Designing a nanobody against a bacterial copper-binding protein, one change at a time

The target here is a copper-binding protein from bacteria, and the sequence shown may be only one domain of it.

Target sequence: MKVNQLSALALAVCLGGFAQGAMAHALKCGDLNVAHPYAMPTLAGSKVGAAYFIAIKNNGKEADQLVGAKSDVASSVEIHEMSLDNNVMKMRAVPEVQLPAGYEVTFKHGQANGYHLMLIDLKKPLKQGDKFPVTLKFNRAGECQADVWVEAPKPDAHKH

The binder is a nanobody, a single antibody domain that usually grips its target with three variable loops, CDR1, CDR2 and CDR3.

Starting nanobody: QVQLQESGGGLVQAGGSLRLSCAASGSISSLDLMGWYRQAPGKEREFVATIIGFFPMDYADSVKGRFTISRDNAKNTVYLQMNSLKPEDTAVYYCAVNKATTPGSTDDTDYWGQGTQVTVSS

Folding the sequences together gives this model.
């Protein structure tokens, strides 16, 4: 008499599928997880915009670097760093961002020290609810396409 | 070169409002930061707000929700709308332009206005 133990095994496989589906909302790029790319709406006539991420986490065993970005919404995309230097806000283009193995690097707005993407010579305004692709270039992971969501600022839109 | 002239300071009661203006002239690009700073007597200068193009980039925590930075489309004029003013907002307010650096350059050029006094009475 054959035992129907195979039915219990099939049920366990279905539960495993739900866990994988829940993790799919983060963009994977090789060993990197790119969490929630976003931008803020722009006013009409603005020639620049800024794009951010909640974080980029390196789940790999080796360091990586973000070394470039591009998007059809702008003529070029530069990686910029904001910092307070003797109580004066500075912004600089940087050639790369280090992504150490096992670490999470934040790219959120509203930080006195942090990185973001500057969208240079926007072709049209960014409006609430728009989505647009940005191609990110990493030294190890290669090129990955992130979908950037344009989100209007809210009082607690980014709960810390 | 860049020249900056602030206006709109004065004496106001706590809970009141003021709007500061900064008229800018000279060579200013869409990648240059424009912003407001303040210095109270006996204190270090502190950052208040910054804007790039027409996009507000950041505010100091002490002014979030009360102050708004903006820019006039037709002019190189930056504004600071100050609402719900408190005695601790009393300071000289400075407008600044922080020129964007080129690749391979570490020479950051900052331009400052002469400042405008804001006094908030209790």
């Amino acid at each position: 008499m054959k035992v129907n133990q195979l039915s219990a095994l099939a049920l366990a496989v279905c539960l495993g599928g739900f866990a994988q589906g829940a993790m799919a909302h983060a963009l994977k790029c090789g060993d990197l997880n790119v969490a929630h790319p976003y931008a803020m709406p722009t006013l009409a006539g603005s020639k620049v915009g800024a794009a951010y991420f909640i974080a980029i986490k390196n789940n790999g065993k080796e360091a990586d670097q973000l070394v470039g970005a591009k998007s059809d919404v702008a003529s070029s995309v530069e990686i910029h760093e904001m910092s307070l230097d003797n109580n004066v806000m500075k912004m600089r283009a940087v050639p790369e961002v280090q992504l150490p193995a096992g670490y999470e690097v934040t790219f959120k707005h509203g930080q006195a020290n942090g990185y973001h993407l500057m969208l240079i010579d926007l072709k049209k305004p960014l409006k609430q609810g728009d989505k647009f692709p940005v191609t990110l270039k990493f030294n190890r992971a290669g090129e990955c396409q992130a979908d950037v969501w344009v989100e209007a600022p809210k009082p607690d839109a980014h709960k810390h | 070169q860049v020249q900056l002239q602030e206006s709109g300071g004065g004496l106001v009661q706590a809970g009141g409002s003021l709007r500061l203006s900064c008229a800018a002239s000279g060579s200013i690009s869409s990648l240059d930061l424009m912003g407001w700073y303040r210095q109270a007597p006996g204190k270090e200068r502190e950052f208040v707000a910054t804007i790039i193009g027409f996009f507000p980039m950041d505010y100091a925590d002490s002014v979030k929700g009360r102050f708004t930075i903006s820019r006039d489309n037709a002019k190189n004029t930056v504004y600071l709308q100050m609402n719900s003013l408190k005695p601790e907002d009393t300071a000289v307010y400075y407008c600044a332009v922080n020129k964007a650096t080129t690749p391979g350059s570490t020479d950051d050029t900052d331009y400052w206005g002469q400042g405008t006094q804001v006094t908030v009475s209790s």

Residues are numbered straight along each chain, not by an antibody scheme. Every structure and every binding outcome below is a computer estimate drawn from predicted interfaces; nothing has been measured in the laboratory.

The site on the target is mostly greasy, with polar and charged spots set into it. Strands supply V48, V88, M89, M91, M118 and I120, along with E78, H80, K90 and R92. Loops add M40 to K47, N87, and G110 to A112. In the starting model, the binder's L33 (CDR1) sits against M89, K90 and M91, while its D110 (CDR3) forms a salt bridge with K90. CDR2 reaches the loops through F54, F55 and D58. The framework joins in too: Y37, F47 and W112 make nonpolar contacts, and E44 and R45 hydrogen-bond to N87.

Each variant is compared with the reference, meaning the best design so far. The starting nanobody is the first reference.

1. Might the L33V variant be expected to bind the target more poorly? Result: Yes, much poorer binding is expected, and the reference stays. L33 is a CDR1 residue whose side chain lies against the target's M89, K90 and M91. With V33 the model no longer settles on a pose it can trust, so there are no new contacts to read. Valine is also nonpolar but smaller, so it may fill this spot less well.

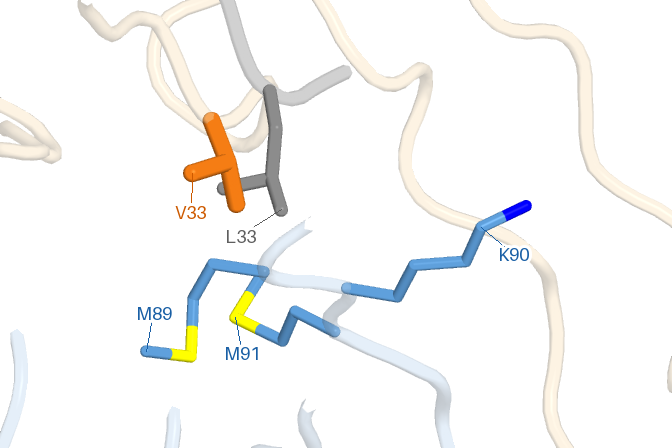
Close-up of L33V, with the old side chain in gray, the new one in orange and the target's M89, K90 and M91 in blue. Only one of the repeated predictions is pictured each time, with dashes for its possible hydrogen bonds; the text follows the consensus of the predictions, so the two can differ.

2. Does D110L make this binder a weaker binder of the target? Result: Yes, much weaker by prediction, so the reference is kept. D110, in CDR3, carries a negative charge that pairs with the positive charge of the target's K90. Leucine has no charge and cannot form that salt bridge, which probably accounts for much of the loss. The model of this variant gives no reliable placement for L110.

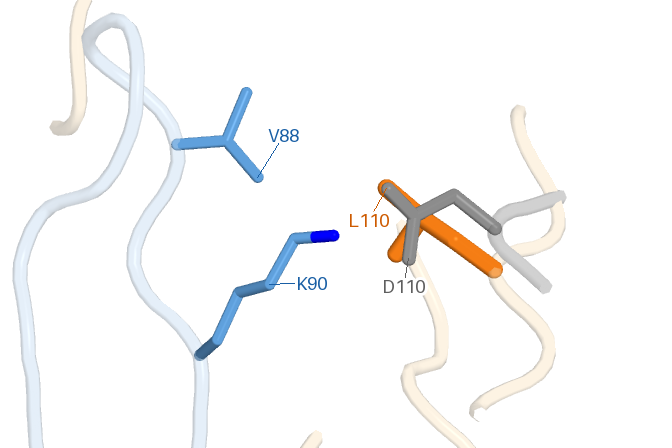
Close-up of D110L, with the target's V88 and K90.

3. When comparing with the running best, could you kindly tell me if the L33F version has improved binding to the target? Result: No, predicted binding has declined sharply, and the reference is unchanged. This is the CDR1 position beside M89, K90 and M91 again, now with a larger, aromatic side chain. Once more the model finds no dependable pose. Since smaller valine and bulkier phenylalanine both do badly here, the likeliest reading is that the space suits leucine's size and shape closely.

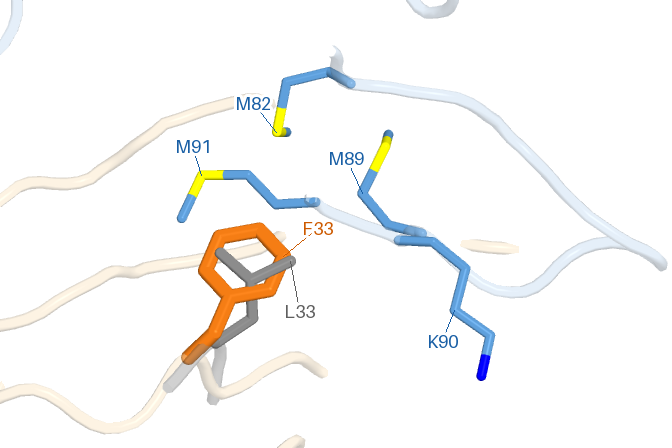
Close-up of L33F, laid onto the earlier design's pose, with the target's M82, M89, K90 and M91.

4. Classify the effect of F54L together with N98G on binding to the target as increased, decreased, or unchanged. Result: Decreased, by prediction, and the reference stays. In CDR2, F54 touches the target's L43 and S46, while the smaller L54 keeps only S46. In CDR3, position 98 has just a light touch on V88, M89 and K90, with asparagine or with glycine. Elsewhere, L31 loses I120, and both E44 and R45 lose their hydrogen bonds to N87, although M57 gains M118 and D110 gains a contact with V88. The shorter reach of L54 may contribute, but the two changes came together and cannot be separated.

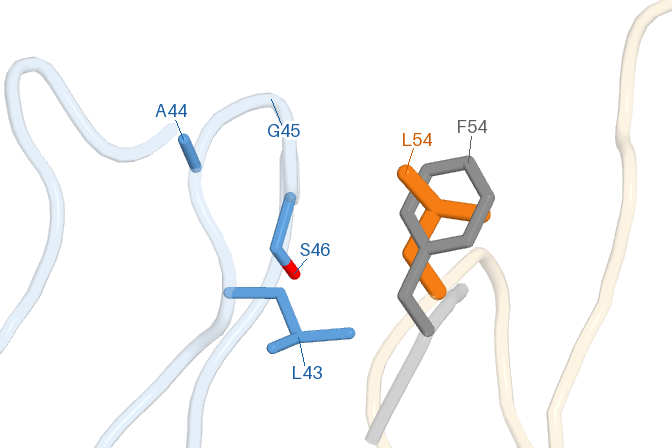
Close-up of F54L, with the target's L43, A44, G45 and S46.

5. Is D110Q likely to make the binder stickier toward the target? Result: No, likely far less sticky, so the reference is retained. Glutamine is polar and can hydrogen-bond, but it lacks the negative charge that D110 offers the target's K90. The model again gives no trustworthy pose. As leucine also fails here, the negative charge itself appears to matter, not just polarity.

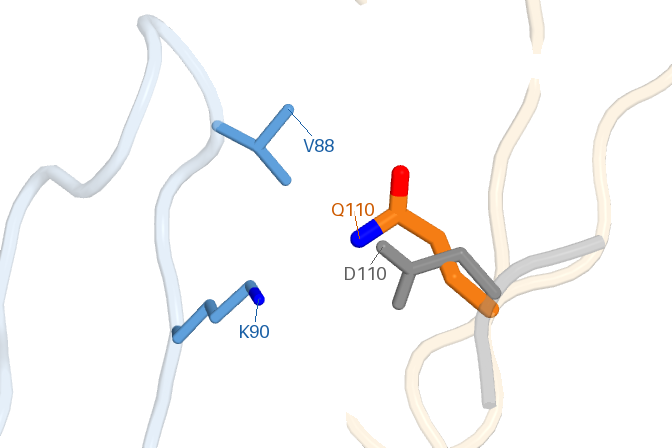
Close-up of D110Q, with the target's V88 and K90.

6. Will the target be bound less tightly after A100Y? Result: No, more tightly, according to the prediction, and this variant becomes the new reference. A100, in CDR3, has no steady contact with the target. Y100 hydrogen-bonds to E78 and H80 and also lies against H80, M91, R92 and A93. M57 in CDR2 picks up M118 as well. The gain plausibly comes from tyrosine bringing both an aromatic ring and a polar hydroxyl to a place where the small alanine did nothing.

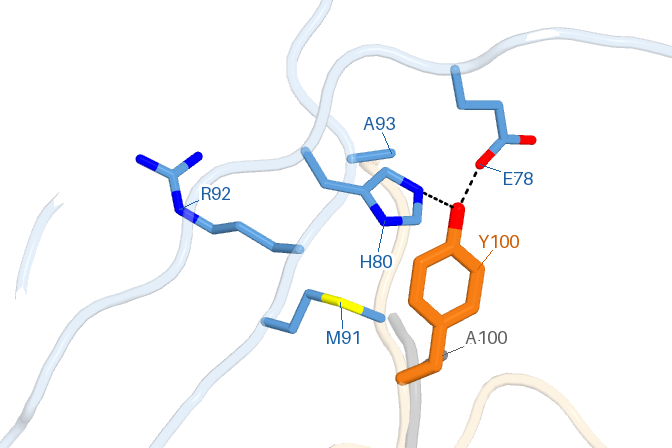
Close-up of A100Y, with the target's E78, H80, M91, R92 and A93.

7. Might the variant carrying L31E and D58E be expected to bind the target more poorly? Result: Yes, poorer binding is expected, and the A100Y design remains the reference. In CDR1, L31 rests on the target's I120, and E31 is left with only a faint contact there. In CDR2, E58 keeps G110 and adds M82. T50 gains M89, but Y100 loses its contacts with H80 and R92, and the backbone hydrogen bond between T101 and A93 disappears. Placing a charge beside nonpolar I120 is a likely cost, though the pair does not show how much each change contributes.

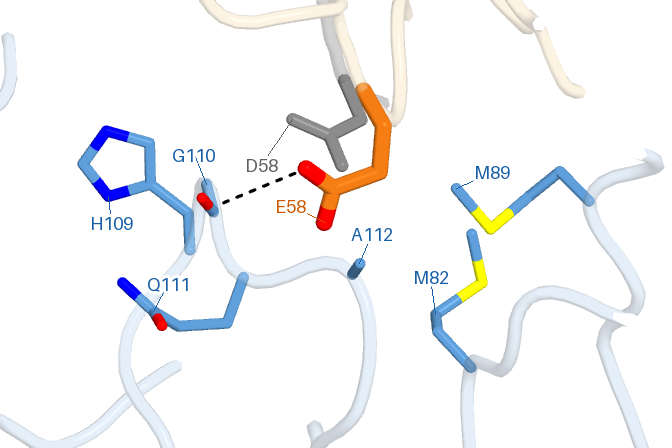
Close-up of D58E, with the target's M82, M89, H109, G110, Q111 and A112.

8. Do F54Y and F55E together make this binder a weaker binder of the target? Result: Yes, weaker by prediction, and the reference holds. Both residues are in CDR2. Y54 keeps the contact with S46 and adds L43, so it loses nothing locally. F55 lies against M40 and A50, whereas E55 only grazes P41. I52 also loses V48, and M57 loses both M82 and M118. Swapping a nonpolar ring for a charged side chain at 55 is the more obvious suspect, but no variant tests it alone.

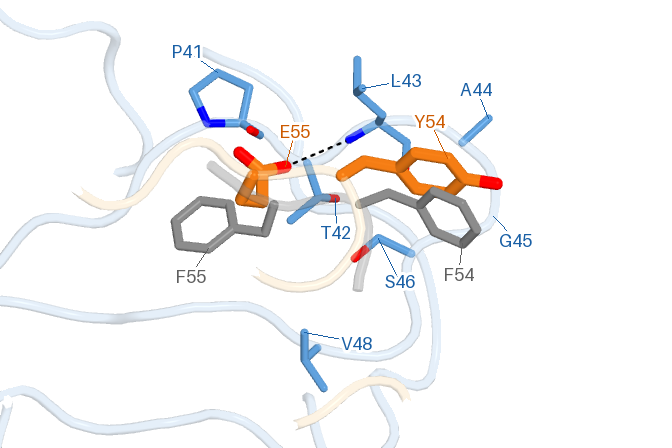
Close-up of F55E and F54Y, with the target's P41, T42, L43, A44, G45, S46 and V48.

9. When comparing with the running best, could you kindly tell me if the version with I52T and F54S has improved binding to the target? Result: Yes, predicted binding has improved, and this version becomes the new reference. Both CDR2 residues get smaller and more polar. I52 lies against V48, M91 and M118, while T52 has only slight contact with the two methionines. F54 touches S46, whereas the S54 side chain hydrogen-bonds to the backbone of V48 and rests on that residue. In CDR1, S30 gains V48 and L31 gains V48 and M118, while M57 loses M118. The smaller side chains may let CDR1 sit closer to V48, but the pair leaves the credit undivided.

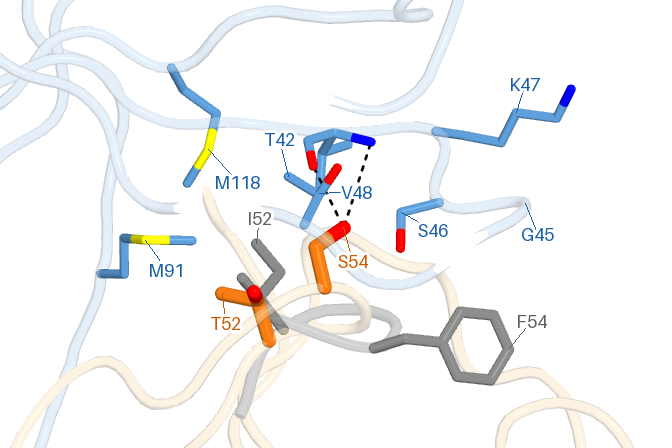
Close-up of F54S and I52T, with the target's T42, G45, S46, K47, V48, M91 and M118.

10. Classify the effect of P103A on binding to the target as increased, decreased, or unchanged. Result: Unchanged, or nearly so, by prediction, and the reference is not replaced. P103 in CDR3 lies against the target's A93, and the smaller A103 barely reaches it. Losing most of this contact seems to cost little, which suggests that it carries little of the predicted binding.

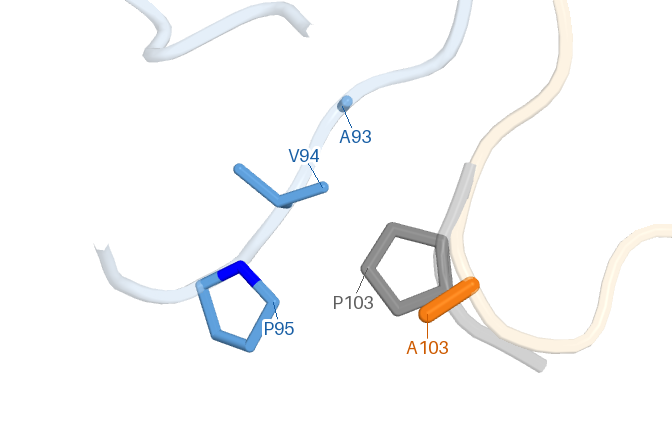
Close-up of P103A, with the target's A93, V94 and P95.

11. Is N98D likely to make the binder stickier toward the target? Result: No, likely less sticky, and the reference stays. N98, in CDR3, makes only glancing contact with V88 and M89. D98 moves against K90, an apparently favorable neighbor for a negative charge, yet the model shows no salt bridge between them. Meanwhile Y100 loses its hydrogen bond to H80 and its contacts with M91 and R92, though T52 gains M91. The new contact with K90 probably does not make up for the weakened hold of Y100.

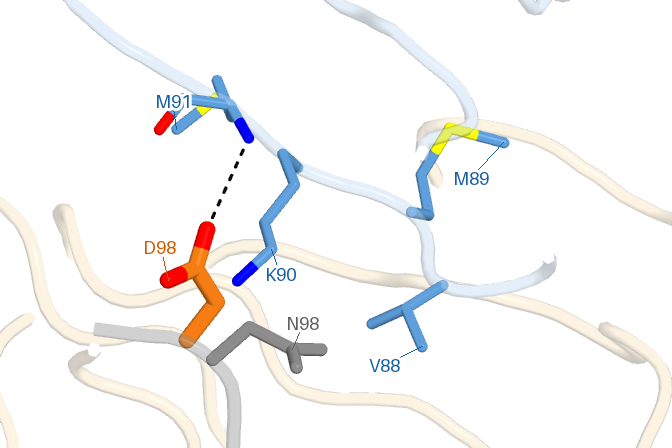
Close-up of N98D, with the target's V88, M89, K90 and M91.

12. Will the target be bound less tightly after L31F and D110S? Result: Yes, much less tightly by prediction, so the reference is kept. In CDR1, F31 retains V48 and I120 but loses M118. In CDR3, S110 still hydrogen-bonds to K90, but the salt bridge made by D110 is gone. N98 gains a hydrogen bond to the backbone of M89, evidently not enough to compensate. The lost charge is a likely contributor, given that leucine and glutamine also fared badly at 110, though the part played by F31 remains unknown.

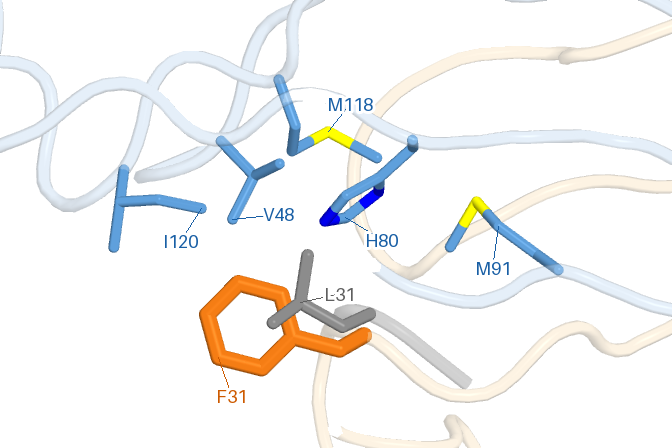
Close-up of L31F, with the target's V48, H80, M91, M118 and I120.

13. Might the S54F variant be expected to bind the target more poorly? Result: Yes, much poorer binding is expected, and the reference remains in place. This restores phenylalanine at 54 while T52 stays. F54 regains L43 and S46, but the hydrogen bond to the backbone of V48 and the contact with that residue are lost. P56 also loses a backbone hydrogen bond to H109, and Y100 loses A93. With T52 present, small, polar serine appears to suit this spot much better than a bulky ring.

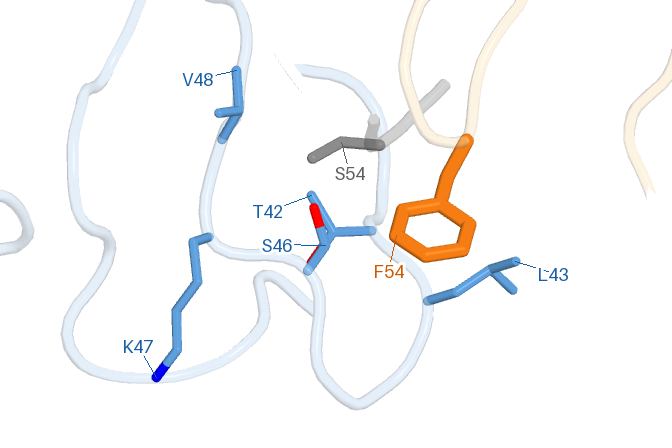
Close-up of S54F, with the target's T42, L43, S46, K47 and V48.

14. Does D58I make this binder a weaker binder of the target? Result: No, a stronger one by prediction, and it becomes the new reference. D58, in CDR2, touches M89 and G110 and hydrogen-bonds to the backbone of A112. I58 gives up that bond but lies against M89, G110, Q111 and A112. T52 gains M91 and M118. S54 switches its hydrogen bond from the backbone of V48 to that of L43 and no longer touches V48, and F55 loses G49. The likely benefit is a nonpolar side chain with broader contact across this patch.

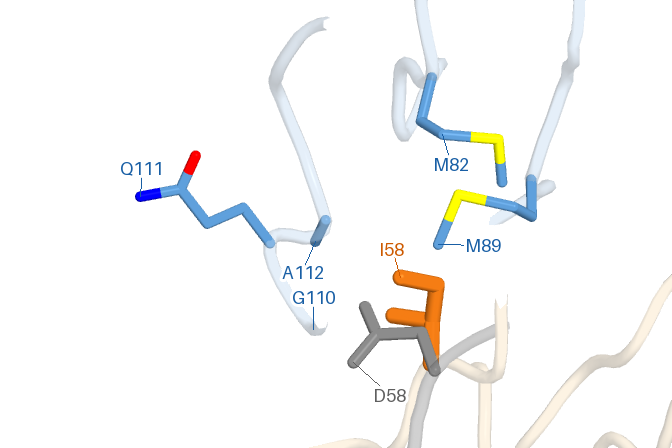
Close-up of D58I, with the target's M82, M89, G110, Q111 and A112.

15. When comparing with the running best, could you kindly tell me if the T102G version has improved binding to the target? Result: Yes, predicted binding has improved, and this version becomes the reference. T102, in CDR3, touches A93, while G102 has no steady contact. Y100 also loses M91 and A93, and T101 loses a backbone hydrogen bond with M91. On the other side, S30 gains K47, including a hydrogen bond to its backbone, and S54 gains T42. These contacts do not clearly explain the gain; glycine's extra flexibility might help the loop settle, but that is a guess.

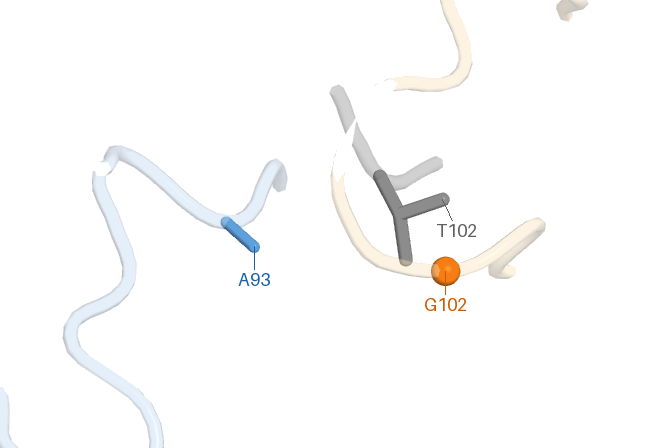
Close-up of T102G, with the target's A93.

The T102G version is the best design overall. It differs from the starting nanobody by I52T, F54S, D58I, A100Y and T102G, and its predicted binding is far better than the start's.

Final nanobody: QVQLQESGGGLVQAGGSLRLSCAASGSISSLDLMGWYRQAPGKEREFVATITGSFPMIYADSVKGRFTISRDNAKNTVYLQMNSLKPEDTAVYYCAVNKYTGPGSTDDTDYWGQGTQVTVSS

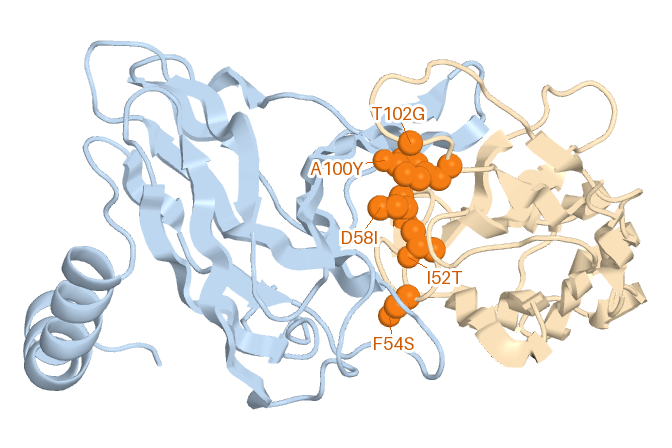
The whole final complex, with the target in pale blue, the binder in pale orange, and the side chains that differ from the start shown as orange spheres.

What does this target want from a binder? The predictions favor a nonpolar center with well-placed charge and polarity around it. At 33, keep leucine: it lies against M82, M89, K90 and M91 in the final model, and both a smaller and a larger nonpolar side chain are predicted to do much worse. At 110, keep the negative charge that pairs with K90. Leucine and glutamine each fail there alone, and serine fails alongside L31F.

At 100, tyrosine is favored over alanine, and in the final model it still hydrogen-bonds to E78 and H80. At 58, nonpolar isoleucine is favored over aspartate beside M89 and the loop from G110 to A112. Glutamate was tried there only with L31E, so its own effect is unclear. At 54, a small polar serine is strongly favored over phenylalanine when 52 is threonine. The merit of T52 by itself is unproven.

Some lessons are softer. Charge at 31 or 55 looks risky near I120 and M40, but each was tested only in a pair. At 98, aspartate is disfavored even though K90 is close by, a reminder that a new charge can disturb neighboring contacts. Position 103 tolerates alanine, and glycine at 102 helps for reasons the contacts leave open. Framework residues Y37, E44, R45, F47 and W112 also line the modelled interface, but none was varied, so their importance remains untested.